# Fitting a nanobody to a FAS1 domain

How do you grip a hydrophobic patch that runs through polar loops? This site on a FAS1 domain-containing protein from Pentapetalae mixes leucines, prolines and phenylalanines with charged side chains and exposed backbone. A binder must cover the former without burying the latter unpaired.

Target sequence: MALPSLFILLFLLGFAESQSFTHPFNRTDLQAAIGDMRAKSYYGFAMLLQMLNGTSQPTRDLTFLMPDDKELSASSISIYEVEEFLLKHAIPMPLYFNDLSHFPTGTLVPSGNSSKMIRIHNRGRGDFFVNNAQIVSANVCLNSMIKCHGVDAIIEYDN

Starting nanobody: DVQLVESGGGLVQAGGSLRLSCAASGFTVGDATMYWGRQAPGKGREWVSGIFPGSTTTAYASSVKGRFTISRDNAKNTLYLQMNNLKPEDTALYYCARFDPYSLWGTYWGQGTQVTVSS

Computed backbone of the complex, before any changes:
């Protein structure tokens, strides 16, 4: 152990403090996801996502659970609530439907807002619920690390 | 400050095993959604395995299910990835990540650890 204190200090000064970083949101990933959403007629959700123009700390890899345009137009989402809405319609892992389908009924999964939990009800592809909402359009986003699935309702949470 | 430091990578023959470690500071591993990702040369990034807070709920990409096991040790504040029956297509830079629960734009990564699987 020739220079353990010096190596630790150099590591902390050179690498340890810079080894953790917020990965910038990949503009190609976001544009690909928006394109996929639009191709399947999720125009409202795509627009909400575009309103959260990237910052220095963009979201990296996650799953969106998207109500369709009919559900969104019936809701009263103010521009000040868009980020919270999107967090409540996200799972903080990039899951294809096949990945989700390994969760048994009763599994609790955090949303993008970690104080809000999603309960899984899983009886296969045609009967898979996230809280009150059913997944009705699996794997809409296929061309990026942003995964997305269509749901038939705005996701509701217990207080 | 959130910091993530990966280790345990290396060169291994096909069929072999490695255990990756991700030492975390600035937060409690058991309270966070965390995952392992990888990026092979000339390829896009791939999600590998994740673990949710406060439970043993885990998820795996289909390409690694049954061969890889994610776990954590809250006393050491460390996330692990046990990789068994390694294949050349598992060759990649492996990184751990922490999702920021209050911002869509905040994800923390380590610098990664290289895994190379020779045929």
């Amino acid at each position: 152990m020739a220079l353990p204190s010096l190596f630790i200090l150099l590591f902390l000064l050179g690498f340890a403090e810079s080894q953790s970083f917020t990965h910038p949101f990949n503009r190609t990933d976001l544009q690909a996801a928006i394109g996929d959403m639009r191709a399947k007629s999720y125009y409202g959700f795509a627009m909400l996502l575009q309103m959260l123009n990237g910052t220095s700390q963009p979201t990296r890899d996650l799953t969106f659970l998207m109500p369709d345009d009919k559900e969104l137009s019936a809701s009263s989402i103010s521009i000040y609530e868009v980020e919270e809405f999107l967090l409540k319609h996200a799972i903080p892992m990039p899951l294809y439907f096949n990945d989700l389908s390994h969760f048994p009924t009763g599994t609790l999964v955090p949303s993008g807002n970690s104080s809000k939990m999603i309960r899984i009800h899983n009886r296969g592809r045609g009967d898979f619920f996230v809280n009150n909402a059913q997944i009705v359009s699996a794997n809409v986003c296929l061309n990026s690390m942003i995964k997305c699935h269509g749901v038939d309702a705005i996701i509701e949470y217990d207080n | 400050d959130v910091q993530l430091v990966e280790s345990g990578g290396g060169l291994v023959q096909a069929g072999g095993s490695l255990r990756l470690s991700c030492a975390a500071s600035g937060f409690t591993v058991g309270d966070a959604t965390m995952y392992w990702g990888r990026q092979a040369p000339g390829k896009g990034r791939e999600w590998v395995s994740g673990i949710f807070p406060g439970s043993t709920t885990t998820a795996y990409a289909s390409s690694v299910k049954g061969r890889f096991t994610i776990s954590r040790d809250n006393a050491k504040n460390t996330l692990y990835l046990q990789m068994n029956n390694l294949k050349p297509e598992d060759t990649a830079l492996y990184y751990c990540a922490r999702f920021d629960p209050y911002s869509l734009w905040g994800t923390y990564w380590g610098q990664g650890t290289q895994v190379t699987v020779s045929s």

All structures and effects on binding here are computed, not measured, and reflect how a structure predictor judges the interface. Each round modifies the current lead, the best design so far. Changed residues always belong to the nanobody, and numbering is sequential along each chain.

## 1. Positions 99 and 107

In CDR3, Phe99 lies against the target's Leu62, Pro92 and Gly112, and Thr107 against its Arg60. What happens with arginine in place of Phe99 and valine in place of Thr107?

Result: Predicted affinity increases, and this becomes the current lead. Arg99 keeps the Leu62 and Pro92 contacts and hydrogen-bonds to the backbone of target Asp61, while Val107 still meets Arg60. The bond may help, but this round cannot divide the credit.

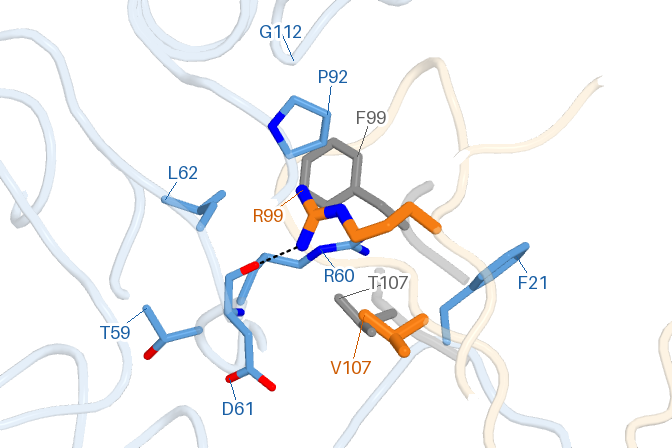
Arg99 and Val107 near target Arg60, Asp61 and Pro92, with old side chains gray, new ones orange and target residues blue. Dashes in these pictures mark polar contacts in a single prediction; the text goes by what most predictions agree on, which may be fewer bonds.

## 2. Position 33

Thr33, in CDR1, touches target Pro92 and Met93. How does tyrosine in place of Thr33 fare?

Result: It is predicted to bind far worse. The ring keeps Pro92 and reaches target Pro110 but loses Met93, perhaps being too large to sit where threonine does.

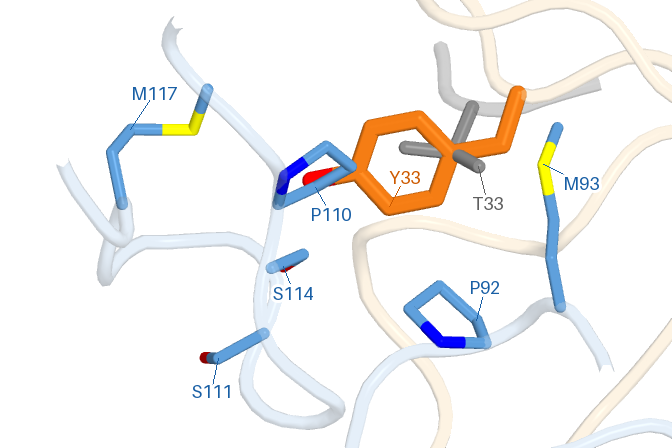
Tyrosine in place of Thr33, near target Pro92, Met93 and Pro110.

## 3. Position 50

Gly50, in CDR2, only grazes target Met93. What does phenylalanine in place of Gly50 do?

Result: Predicted affinity decreases sharply. The variant cannot be placed reliably on the target, so crowding by the ring is only a plausible guess.

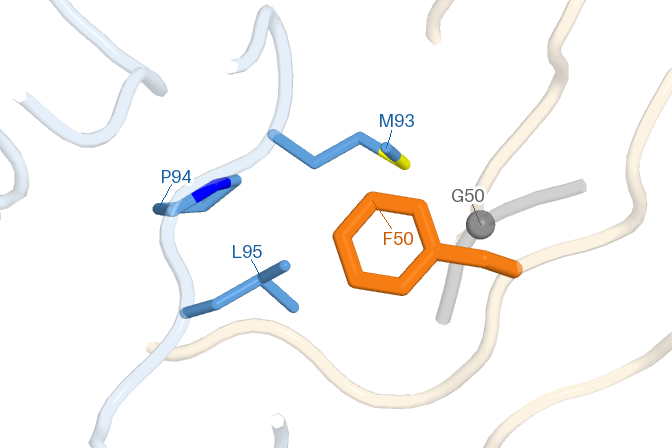
Phenylalanine in place of Gly50, with target Met93, Pro94 and Leu95.

## 4. Positions 104 and 107

In CDR3, Leu104 sits among target Leu62, Phe64 and Leu87, while Val107 meets target Arg60. What about tyrosine in place of Leu104 and tryptophan in place of Val107?

Result: The pair comes out far behind in the prediction. Tyr104 contacts target Leu52, Ser56, Glu83 and Leu87, and Trp107 hydrogen-bonds to the Arg60 backbone. Leaving Leu62 and Phe64 may outweigh the bonds gained here and elsewhere, though either change could be responsible.

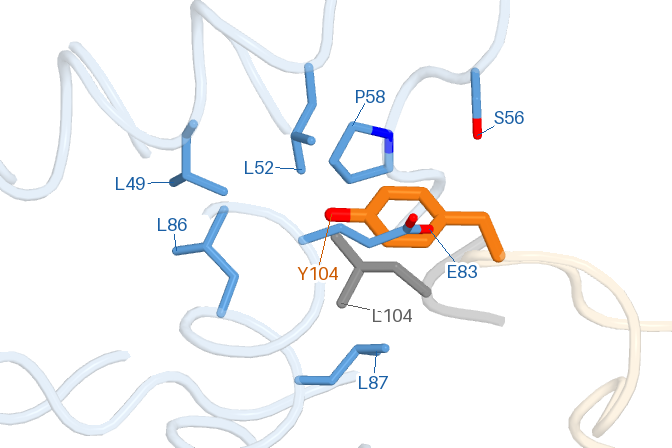
Tyrosine in place of Leu104, near target Leu52, Ser56, Glu83 and Leu87.

## 5. Position 50

The current lead still has glycine skimming target Met93. How does leucine in place of Gly50 compare?

Result: It is predicted to bind far worse, with no trustworthy binding orientation. Since aromatic and aliphatic side chains fare alike, space is probably scarce here.

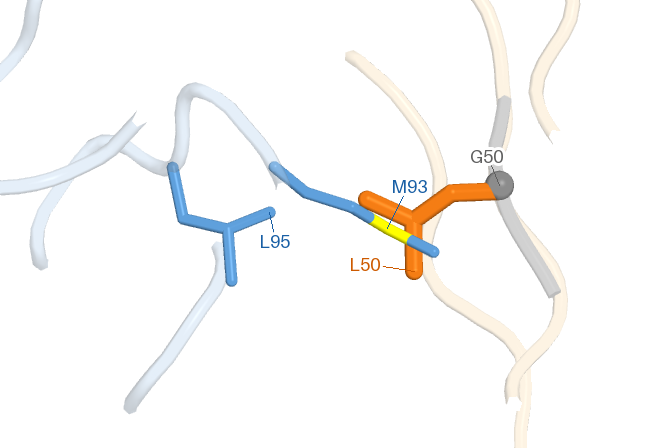
Leucine in place of Gly50, overlaid on the earlier design's pose beside target Met93 and Leu95.

## 6. Positions 101 and 103

In CDR3, Pro101 brushes target Gly112, Asn113 and Ser114, and Ser103 brushes target Leu87. What follows from glycine in place of Pro101 and glutamate in place of Ser103?

Result: Predicted affinity decreases. Neither new residue holds a consistent contact, the nanobody shifts, and its Thr57 leaves target Phe103. Glycine may loosen the loop, but glutamate could also contribute.

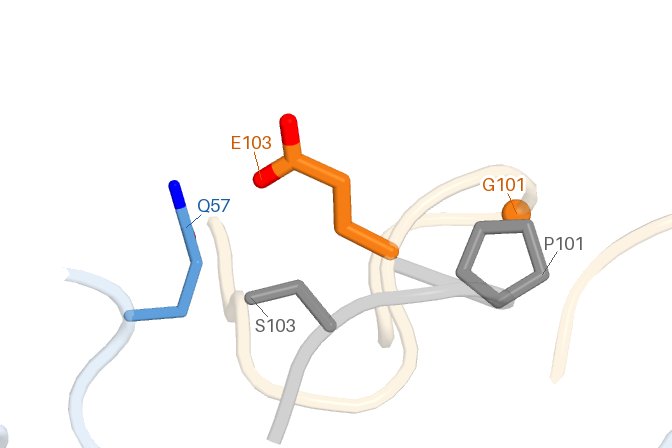
Gly101 and Glu103 with target Gln57, the old binder overlaid on the new pose.

## 7. Position 103

Ser103 has only marginal contact with target Leu87. What does aspartate in place of Ser103 do alone?

Result: Predicted affinity is about unchanged, and the current lead stays. Asp103 finds no lasting partner, suggesting that this side chain adds little to the interface.

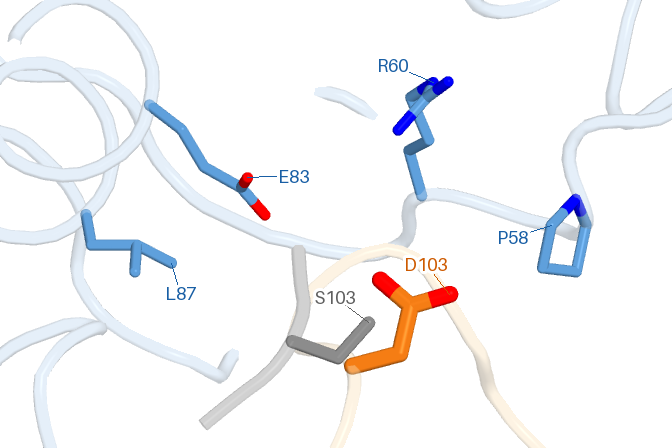
Aspartate in place of Ser103, with target Arg60, Glu83 and Leu87.

## 8. Position 52

Phe52, in CDR2, nestles among target Pro92, Met93, Phe103, Val109 and Pro110. What happens with asparagine in place of Phe52?

Result: The variant comes out far behind in the prediction and has no dependable pose. A small amide probably cannot replace a ring on this nonpolar patch.

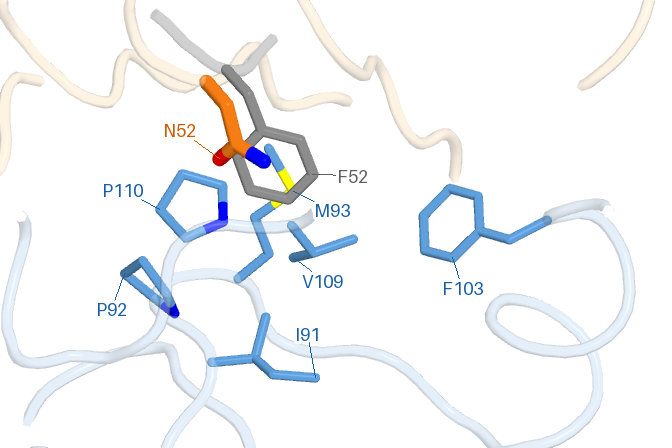
Asparagine in place of Phe52, with target Met93, Phe103, Val109 and Pro110.

## 9. Positions 33 and 99

Thr33 touches target Pro92 and Met93, while Arg99 bonds to the target's Asp61 backbone and rests on Leu62 and Pro92. How do alanine in place of Thr33 and tryptophan in place of Arg99 fare?

Result: Together they are predicted to bind worse. In a shifted pose, Ala33 scarcely reaches Pro92, and Trp99 keeps arginine's packing without its hydrogen bond. Either loss could matter.

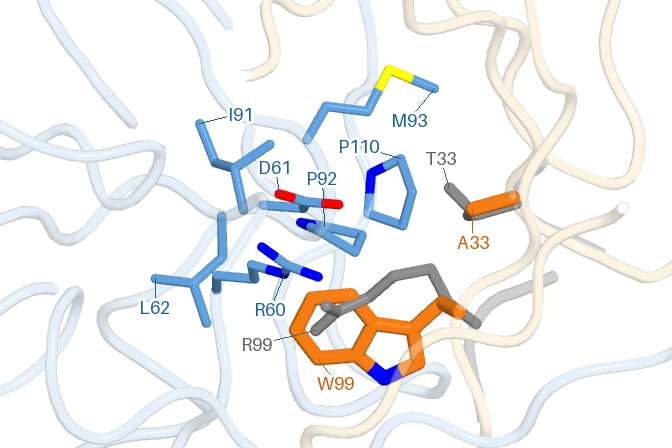
Ala33 and Trp99 with target Asp61, Leu62, Pro92 and Met93.

## 10. Position 102

Tyr102, in CDR3, has no consistent contact with the target. What does asparagine in place of Tyr102 do?

Result: Predicted affinity increases, and the change joins the current lead. Asn102 hydrogen-bonds to the backbone and side chain of target Ser114, so a short amide appears to suit this polar loop. The pose also shifts, with the nanobody's Tyr35 trading the target's Asp61 side chain for backbone bonds to Asp61 and Pro92.

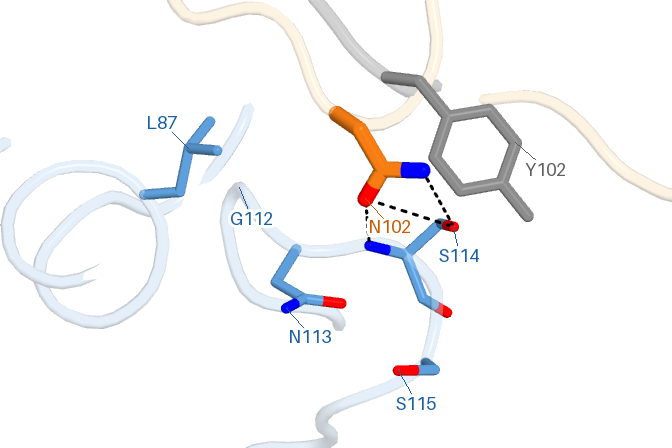
Asparagine in place of Tyr102, near target Gly112, Asn113 and Ser114.

## 11. Position 107

Val107 now rests against target Thr59. How does threonine in place of Val107, restoring the starting residue, compare?

Result: It is predicted to bind worse. Thr107 only grazes Thr59, and the nanobody's Tyr35 loses its backbone bonds. The shapes are similar, so this spot seems to prefer a methyl to a hydroxyl.

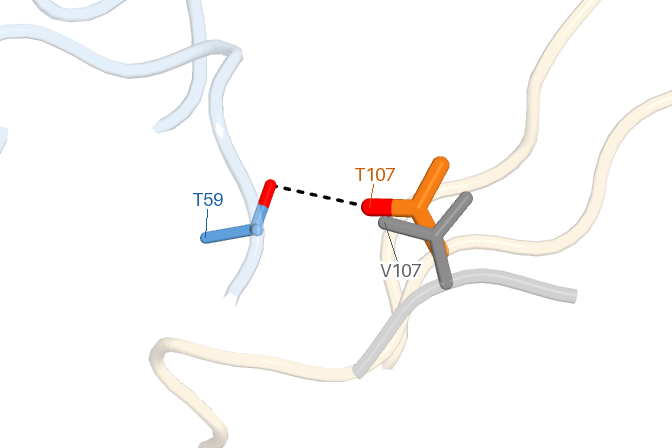
Threonine in place of Val107, beside target Thr59.

## 12. Position 99

Arg99 still bonds to the target's Asp61 backbone and lies along Leu62 and Pro92. What about tyrosine in place of Arg99?

Result: Predicted affinity decreases greatly. Tyr99 also bonds to that backbone, but leaves Leu62 and meets target Met93 as the pose shifts. The nanobody's Tyr35 loses its Asp61 bond. Apparently the geometry matters as well as the hydrogen bond.

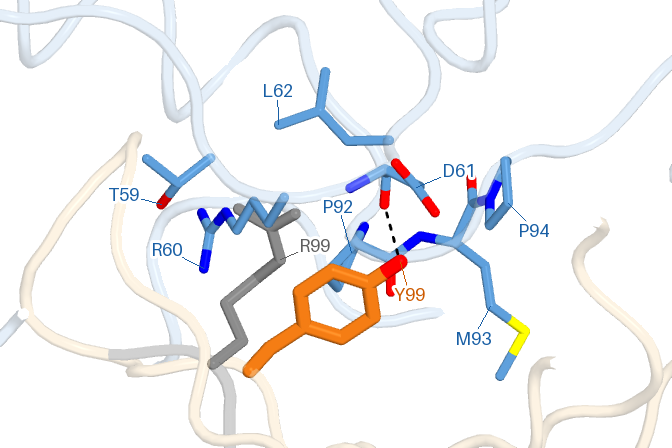
Tyrosine in place of Arg99, near target Asp61, Leu62, Pro92 and Met93.

## 13. Position 102

Asn102 hydrogen-bonds to target Ser114. What happens with glycine in place of Asn102?

Result: This variant comes out behind in the prediction. Gly102 merely skims target Leu87, Gly112 and Ser114, which suggests that asparagine contributes through its bonds, beyond being smaller than tyrosine.

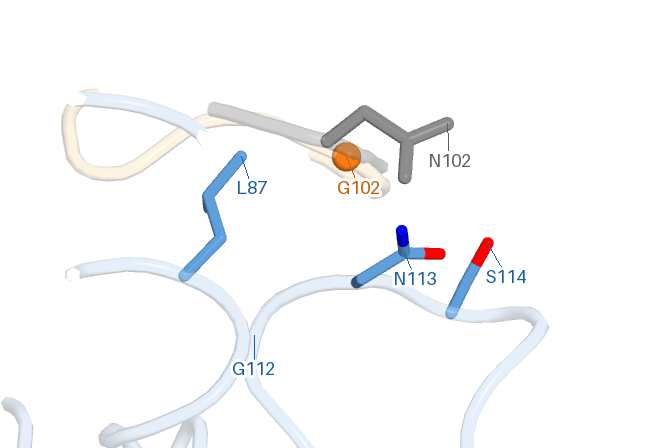
Glycine in place of Asn102, with target Leu87, Gly112 and Ser114.

## 14. Position 33

Thr33 now lightly touches target Pro92, Met93 and Pro110. How does tryptophan in place of Thr33 fare?

Result: It is predicted to bind far worse. Trp33 presses on target Pro92, Pro110 and Ser114, but the nanobody shifts, its Tyr35 loses the backbone bonds and its Phe52 leaves target Ile91. The bulk probably displaces more useful contacts.

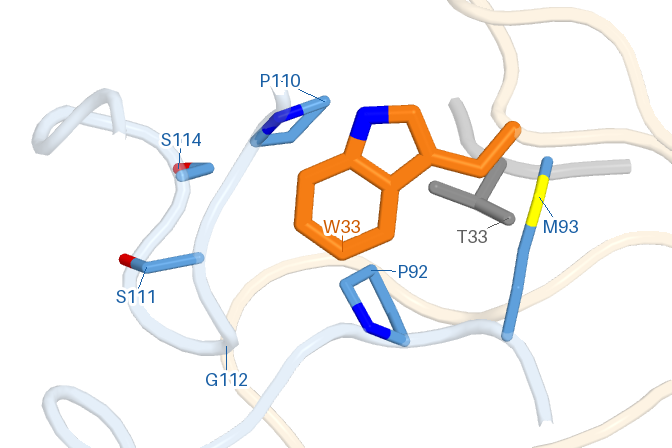
Tryptophan in place of Thr33, near target Pro92, Pro110 and Ser114.

## 15. Position 99

Arg99 spans the target's Leu62, Pro92 and Asp61 backbone. What does isoleucine in place of Arg99 do?

Result: Predicted affinity decreases steeply. Ile99 retains only Pro92, the pose moves, and the nanobody's Tyr35 again loses its backbone bonds. A short, branched chain seems to lack both the reach and the polar tip.

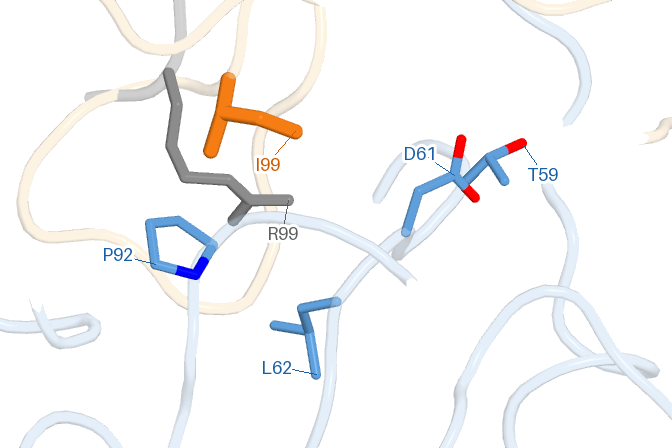
Isoleucine in place of Arg99, near target Asp61, Leu62 and Pro92.

## 16. Position 53

Pro53, in CDR2, leans on target Pro110. What happens with serine in place of Pro53?

Result: It is predicted to bind better and becomes the current lead. Ser53 has only faint contact with Pro110, so the contacts do not explain the gain.

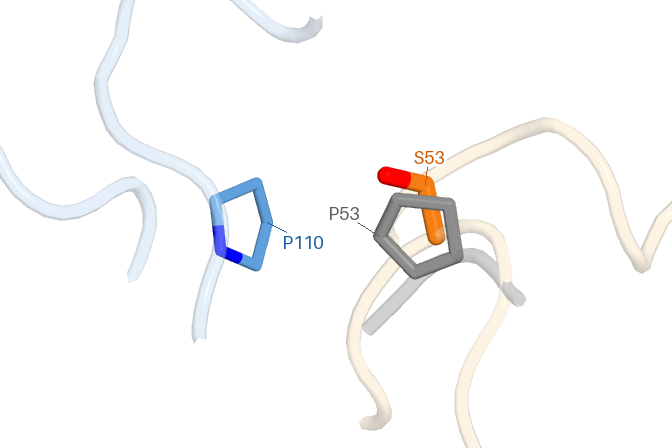
Serine in place of Pro53, beside target Pro110.

## What this target wants

The best design of the series carries Ser53, Arg99, Asn102 and Val107. It is predicted to bind far better than the start, with a confidently modelled interface.

Final nanobody: DVQLVESGGGLVQAGGSLRLSCAASGFTVGDATMYWGRQAPGKGREWVSGIFSGSTTTAYASSVKGRFTISRDNAKNTLYLQMNNLKPEDTALYYCARRDPNSLWGVYWGQGTQVTVSS

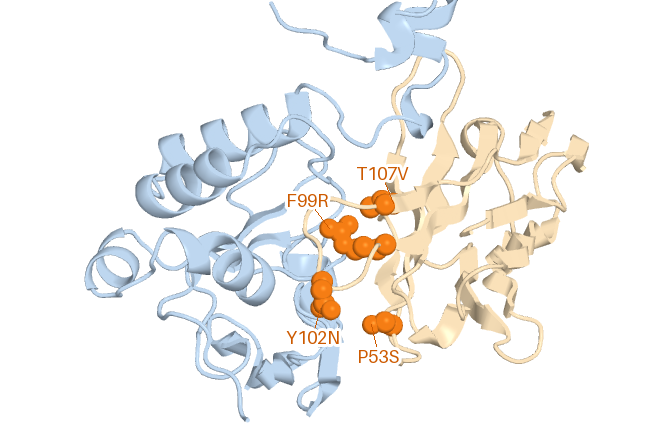
The final complex, with the target pale blue, the nanobody pale orange and side chains that differ from the start as orange spheres.

The predictions favor hydrophobic anchors: aromatic Phe52 against target Met93, Phe103, Val109 and Pro110, and probably Leu104 against target Phe64, Leu86 and Leu87. The nanobody's Trp47 and Trp105 add packing, and its Tyr35 and Arg45 make polar contacts with target Asp61, though no round tests these residues.

Around these anchors, the predictions favor side chains that reach the target's backbone. Long, flexible Arg99 lies along target Leu62 and Pro92 and, in the final model, bonds to the backbone of Arg60 rather than Asp61. Compact Asn102 bonds to the backbone of target Ser114. Valine is preferred to threonine at position 107 and serine to proline at 53, while 103 tolerates aspartate.

The predictions argue against bulk at position 50, large rings at 33, a small amide at 52, and aromatic or short branched replacements for Arg99. New contacts seem to be worth little when they pull the nanobody away from those it already makes.